# Side-chain swaps in a nanobody against acylphosphatase

The target is an acylphosphatase from Rhodobacterales: MQVTEEFVLEGKLGSADLSPWLLRHAGKLGLAIALRVQTDERLEMTLSGAPDLLDAMEMGCLLGPYDIWVDSVARIRSGCRNGG

The starting nanobody, numbered sequentially rather than by an antibody scheme: EVQLVESGGGLVQPGGSLRLSCAASGVTGIIFRRGWFRQAPGKGREFVATHSVKRGESRTNYADSVKGRFTISRDNAGNSVYLQMNSLRAEDTAVYYCLFQTVDPDDLDDTEIYWGQGTQVTVSS

Backbone model:
Amino acid sequence: MQVTEEFVLEGKLGSADLSPWLLRHAGKLGLAIALRVQTDERLEMTLSGAPDLLDAMEMGCLLGPYDIWVDSVARIRSGCRNGG
Amino acid sequence: EVQLVESGGGLVQPGGSLRLSCAASGVTGIIFRRGWFRQAPGKGREFVATHSVKRGESRTNYADSVKGRFTISRDNAGNSVYLQMNSLRAEDTAVYYCLFQTVDPDDLDDTEIYWGQGTQVTVSS
């Protein structure tokens, strides 16, 4: 079963290494990923794949690369929009 | 060999308290994050709390569902992490997993996550 969700990350995200890391990690999990909005404090992306793998991606974001701070991850199912 | 040993779980009535402990041994590298996740039956592993120290800055984060009720702490050496759980509710019933996350001081892109085996917390009348 495949689902699509929006992920919203907030924190101190101003590292050039964050986007490559996200793409690699989603790739390892077999998730389709599209980066939408990225600022130093907020990142919005679309992820598609199996629900258990989306759960694993959330964990990866919370425990992500050393040089950033991820303070929260919000997940929004298809058909809902986070303001932005 | 890295070993994480969890303790402090059990059966408790709603409104009660428990204190979870997790002791790490055999860890190499620098421990920069300590935390707790939980997993209820039929659900994925859910974030509970973390305490992280990087580059002289520290942050403690809690899931909204536990803020004000749970407190994460550690010993002075940093090889043990604790979760004080107060005002427990039936929805807190889960297997609680501790985690330690390390970084290689010679390669800051090289991080590793270690998980405990889990300790059961059951909140029921």

All structures and binding effects here come from computer prediction, not laboratory measurement.

## Leu99Gly

Q: In the starting design, our reference, Leu99 of CDR3 rests against the target's Leu63. Is Leu99Gly predicted to be better, worse or a tie?

A: Far worse. The mutant has no reliable modelled pose. Glycine has no side chain, so the swap probably leaves a hole where two leucines met.

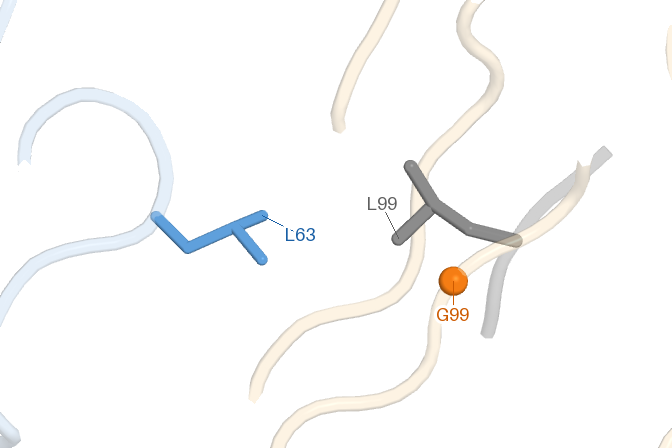
Leu99Gly beside the target's Leu63, with the old side chain in gray, the new residue in orange and the target in blue. These views use one predicted model apiece and draw its polar contacts as dashes; the text goes by what most predictions agree on, which may be fewer bonds.

## Glu57Met

Q: Glu57 in CDR2 forms a salt bridge with the target's Lys12 and lies against its Trp69. How does Glu57Met rate for predicted binding?

A: Harmful, most likely. Uncharged methionine cannot form the bridge and only grazes Trp69, so it seems to offer little in return.

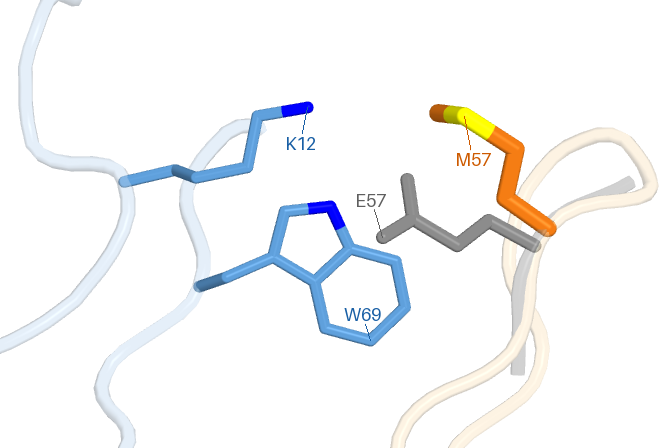
Glu57Met with the target's Lys12 and Trp69.

## Ser52Glu

Q: Ser52 in CDR2 also sits against the target's Trp69. How does Ser52Glu compare with the reference in predicted affinity?

A: It falls short. Glutamate still touches Trp69, but a longer, charged side chain may be awkward in a space that suits serine.

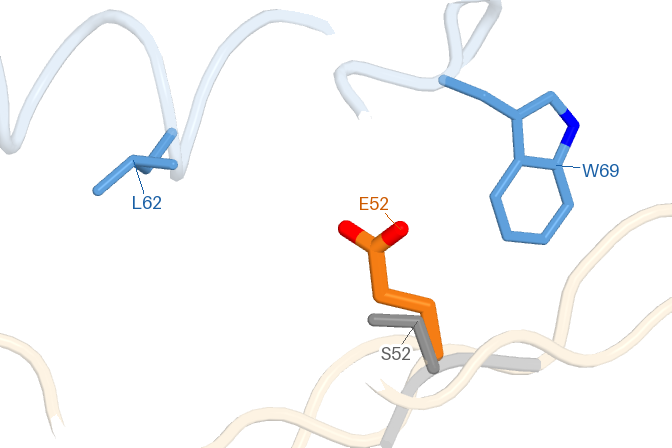
Ser52Glu with the target's Leu62 and Trp69.

## Ser52Ile

Q: Does Ser52Ile, replacing that same serine beside the target's Trp69, sacrifice predicted binding strength?

A: Yes, a great deal, and no convincing pose emerges. Charged and hydrophobic replacements both lose, which suggests that size is the problem. Isoleucine's branch near the backbone may be especially hard to fit.

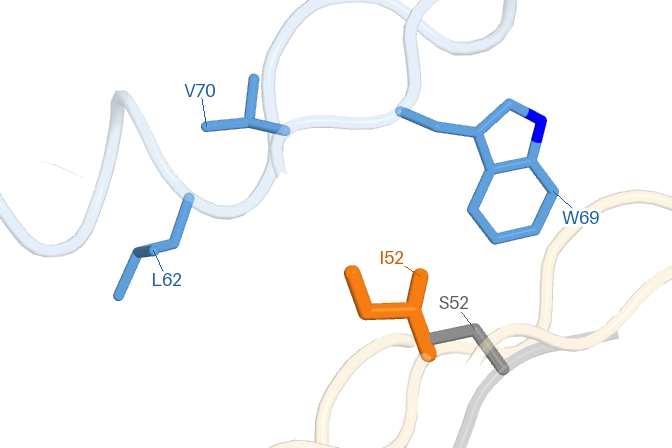
Ser52Ile with the target's Leu62, Trp69 and Val70.

## Arg55Phe

Q: Arg55 in CDR2 only brushes the target's Tyr66 and Asp67. Is Arg55Phe expected to hold the target more tightly?

A: Seemingly not; its grip stays similar. The ring settles against both residues, but that extra contact apparently adds little. The reference keeps its arginine.

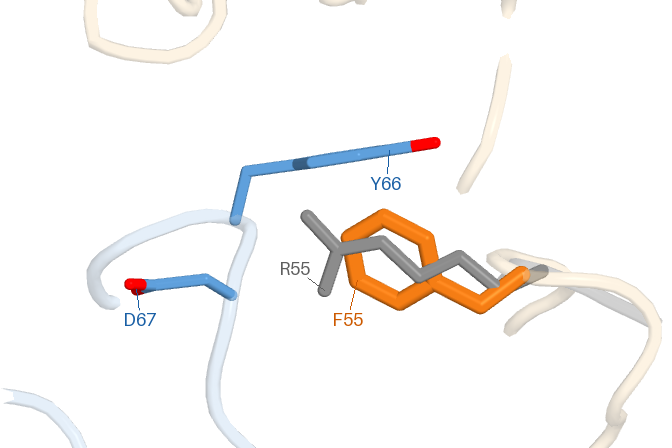
Arg55Phe with the target's Tyr66 and Asp67.

## Arg59Asp

Q: Arg59 in CDR2 makes a salt bridge with the target's Asp71 and touches its Trp69 and positively charged Lys12. Is the prediction for Arg59Asp better, worse or a tie?

A: Far worse, with no dependable pose. Aspartate might seem a good partner for Lys12, but it probably turns attraction to Asp71 into repulsion and offers less surface to Trp69.

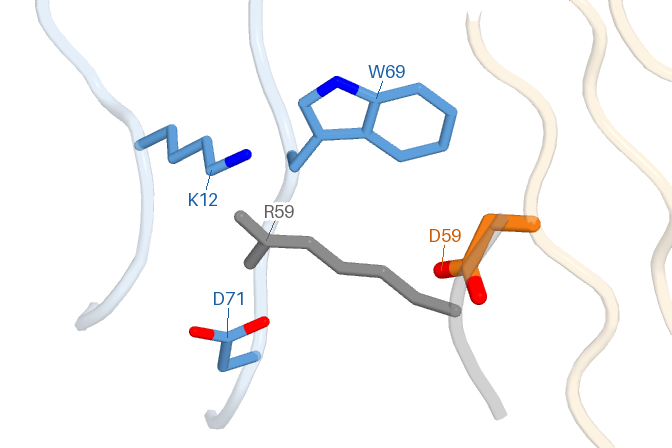
Arg59Asp with the target's Lys12, Trp69 and Asp71.

## Arg33Lys

Q: Arg33 in CDR1 leans on the target's Leu63. How does Arg33Lys rate in the prediction?

A: Harmful, most likely. Lysine keeps the charge and the contact, but the binder's framework residue Trp115 loses touch with Leu63. Even this conservative swap may disturb the surrounding fit.

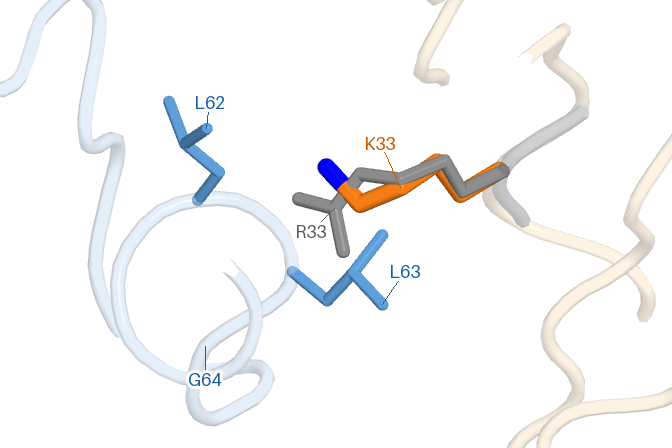
Arg33Lys with the target's Leu62, Leu63 and Gly64.

## Glu57Asp

Q: Glu57Asp shortens the acid that pairs with the target's Lys12 and touches its Trp69. How does its predicted affinity compare?

A: It trails the reference. Aspartate still meets Trp69 but forms no salt bridge, probably for lack of reach. The binder's Gln101 and Trp115 also slip off the target's Leu63.

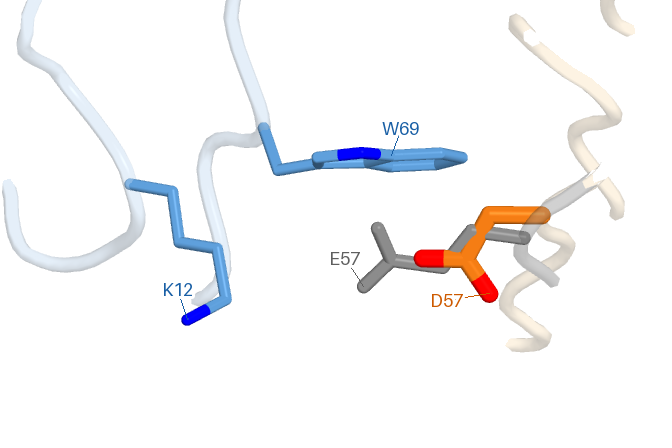
Glu57Asp with the target's Lys12 and Trp69.

## Lys54Ile

Q: Lys54 in CDR2 hydrogen-bonds to the target's backbone at Tyr66 and Ile68, and lies against its Tyr66 and Trp69. Does Lys54Ile cost any predicted strength?

A: Yes. Isoleucine keeps both aromatic contacts but has no amine to make the hydrogen bonds, the likely cause. Elsewhere in the binder, Arg33 gains a bond to the backbone of the target's Leu63, while Trp115 loses contact with that leucine.

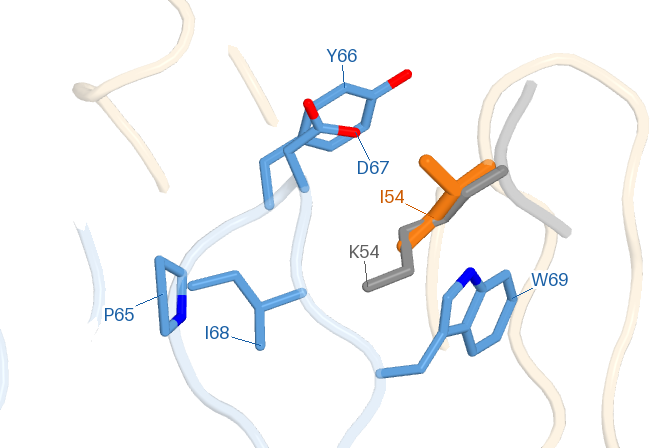
Lys54Ile with the target's Pro65 through Trp69.

## Arg59Trp

Q: Arg59Trp puts a large ring in place of the arginine touching the target's Lys12, Trp69 and Asp71. Is a tighter hold predicted?

A: Seemingly not; the grip loosens sharply and the pose becomes uncertain. Tryptophan cannot form the salt bridge with Asp71, and its rigid bulk may also crowd the site.

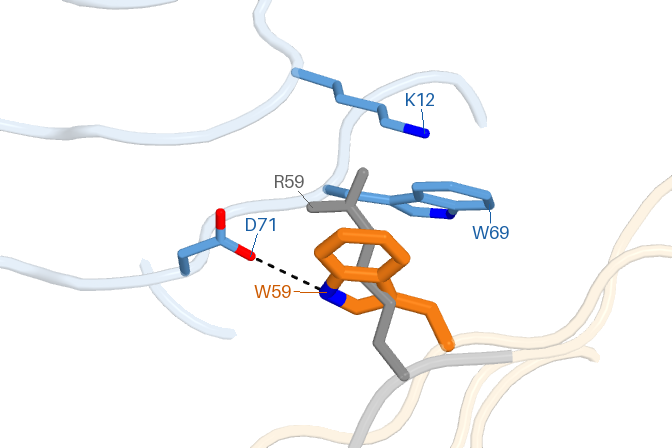
Arg59Trp with the target's Lys12, Trp69 and Asp71.

## Arg33Asn

Q: Arg33Asn replaces the arginine against the target's Leu63 with a short, neutral amide. Is it predicted to be better, worse or a tie?

A: Better, and this mutant becomes the reference. Asn33 keeps the contact and adds a hydrogen bond to Leu63's backbone.

Other binder residues adjust. Phe32 reaches the target's Pro65, and Lys54 trades its bond to the target's Tyr66 backbone for bonds to the Leu63 and Pro65 backbone. Phe37 leaves Leu63, and Glu57 loses its bridge to the target's Lys12. A side chain shorter than arginine or lysine plausibly allows a closer fit against the target's backbone, outweighing those losses.

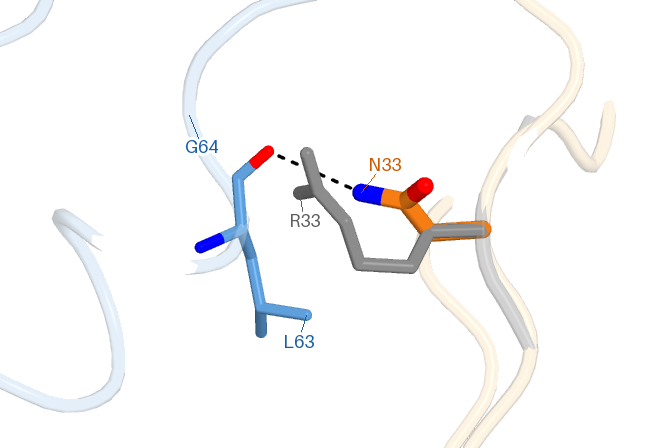
Arg33Asn with the target's Leu63 and Gly64, the old binder laid onto the new pose.

## Asp107Gly

Q: In the new reference, Asp107 of CDR3 forms a salt bridge with the target's Arg24. How does Asp107Gly rate for predicted binding?

A: Harmful, most likely. Glycine makes no lasting contact, and the binder's Asp109 loses its own bridge to Arg24. Added flexibility may unsettle this stretch of the loop.

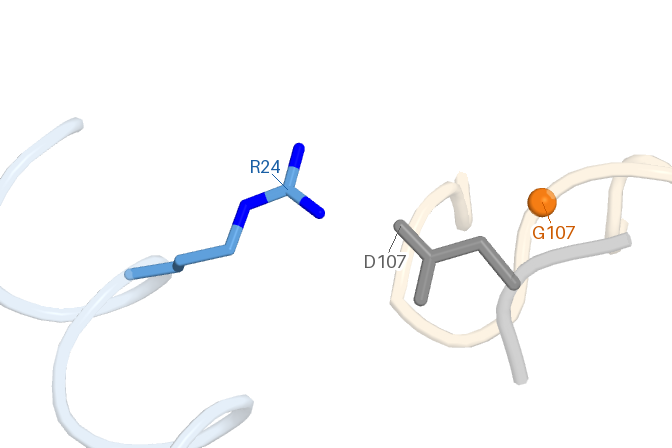
Asp107Gly with the target's Arg24.

## Asp107Tyr

Q: Asp107Tyr gives that same partner of the target's Arg24 an aromatic side chain. How does its predicted affinity compare?

A: It outperforms the reference and takes its place, with Asn33 retained. Tyrosine has no steady target contact either, so the Asp107 bridge is evidently dispensable. The binder's Asp110 gains a salt bridge with the target's Lys28, suggesting an indirect benefit through the shape of the loop.

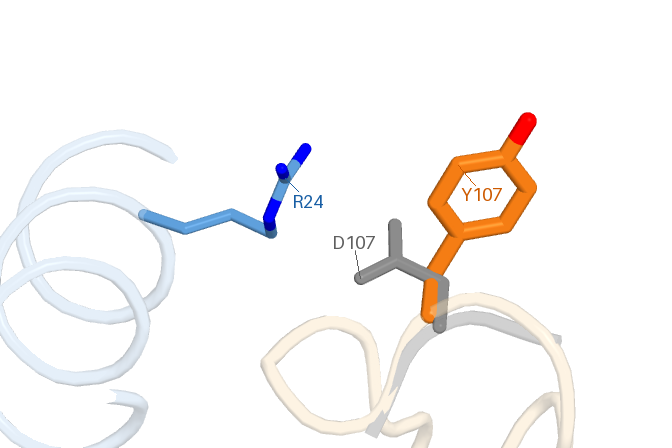
Asp107Tyr with the target's Arg24.

## Val53Leu

Q: Val53 in CDR2 makes only glancing contact with the target's Tyr66. Does Val53Leu sacrifice predicted strength?

A: No, strength is roughly preserved. Leucine is just as peripheral, so its extra carbon probably has little to act on. Valine stays.

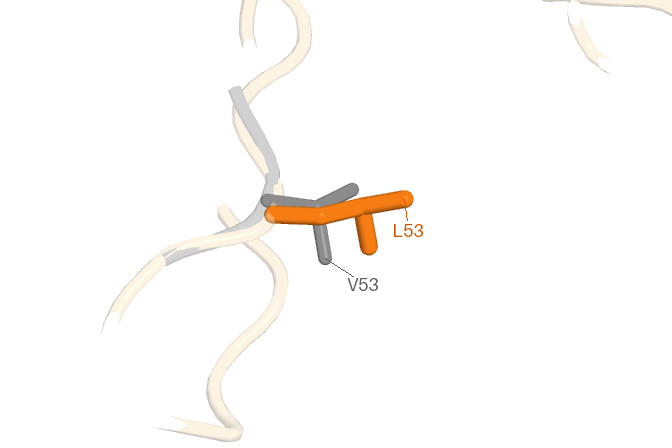
Val53Leu, with no target residue close enough to be drawn.

## Arg59Ile

Q: Arg59 still pairs with the target's Asp71 and touches its Trp69, near its Lys12. Is Arg59Ile expected to hold on more tightly?

A: Seemingly not; its grip loosens. Isoleucine keeps the Trp69 contact and removes the like-charge encounter with Lys12, but gives up the salt bridge. Every replacement tried here lacks a positive charge, pointing to the Asp71 pairing as the important feature.

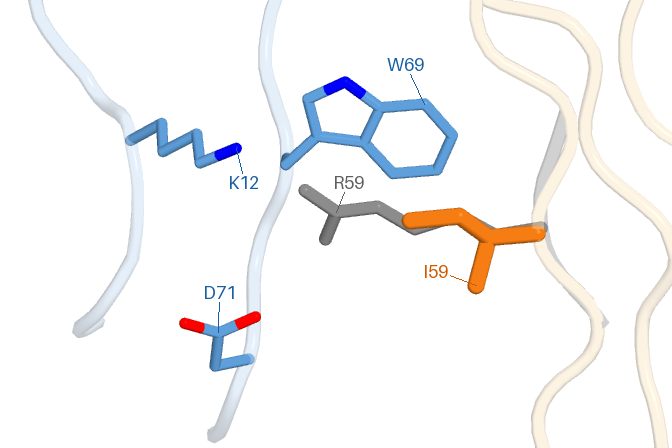
Arg59Ile with the target's Lys12, Trp69 and Asp71.

## Phe32Met

Q: Phe32 in CDR1 nestles against the target's Pro65 and Tyr66. Is Phe32Met predicted to be better, worse or a tie?

A: Far worse, although methionine touches both residues. The binder's Asn33 and Gln101 gain contact with the target's Leu63, while its Asp109 leaves the target's Asp17. These shifts hardly explain so large a drop; perhaps a flat, rigid ring fits proline and tyrosine better than a flexible chain does.

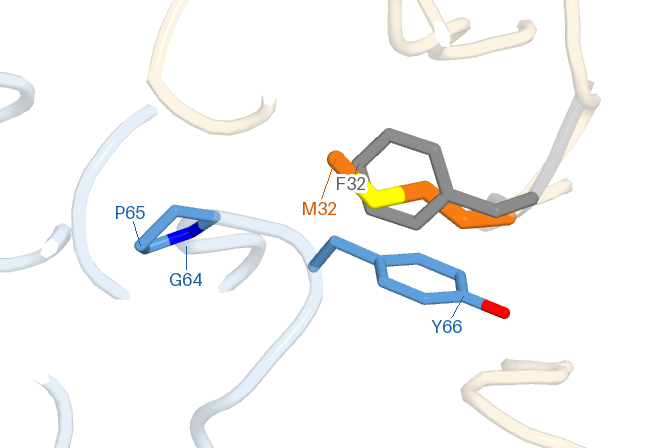
Phe32Met with the target's Gly64, Pro65 and Tyr66.

## The resulting design

The best design is Arg33Asn/Asp107Tyr: EVQLVESGGGLVQPGGSLRLSCAASGVTGIIFNRGWFRQAPGKGREFVATHSVKRGESRTNYADSVKGRFTISRDNAGNSVYLQMNSLRAEDTAVYYCLFQTVDPDYLDDTEIYWGQGTQVTVSS

It is predicted to bind far better than the starting nanobody, with moderate confidence in the modelled interface.

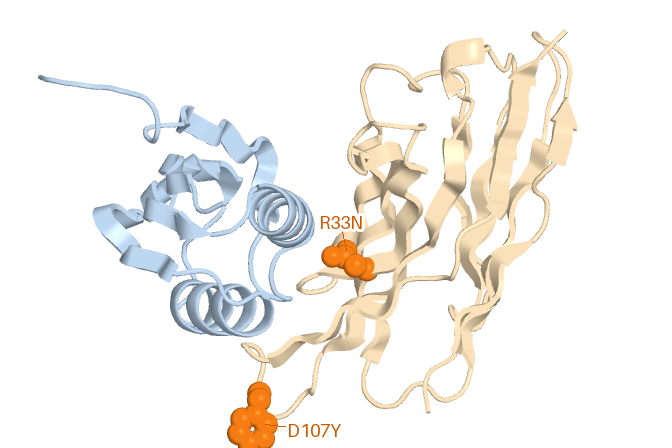
The final complex, with the target in pale blue, the binder in pale orange and the side chains that differ from the start as orange spheres.

## What this target wants from a binder

The predictions favor hydrophobic cover for the target's Leu63 and the neighboring Pro65 and Tyr66, supplied by leucine at binder position 99 and an aromatic ring at 32. They also favor hydrogen bonds to the target's backbone in this stretch, from a short amide at 33 and lysine at 54.

Around the target's Trp69, the binder does best with a small serine at 52 and an arginine at 59 that reaches the target's Asp71. Glutamate beats methionine and aspartate at 57 in the starting design, although its salt bridge is absent from the final model.

In CDR3, tyrosine is favored at 107, apparently indirectly. The final model pairs the binder's Asp109 with the target's Arg24, and its Asp110 and Glu112 with the target's Lys28, though none of these three acids was swapped. Binder positions 53 and 55 each tolerate the hydrophobic replacement tried.

The predictions argue against glycine at 99 or 107, bulk at 52, lysine at 33, and giving up the ring at 32, the amine at 54 or the positive charge at 59.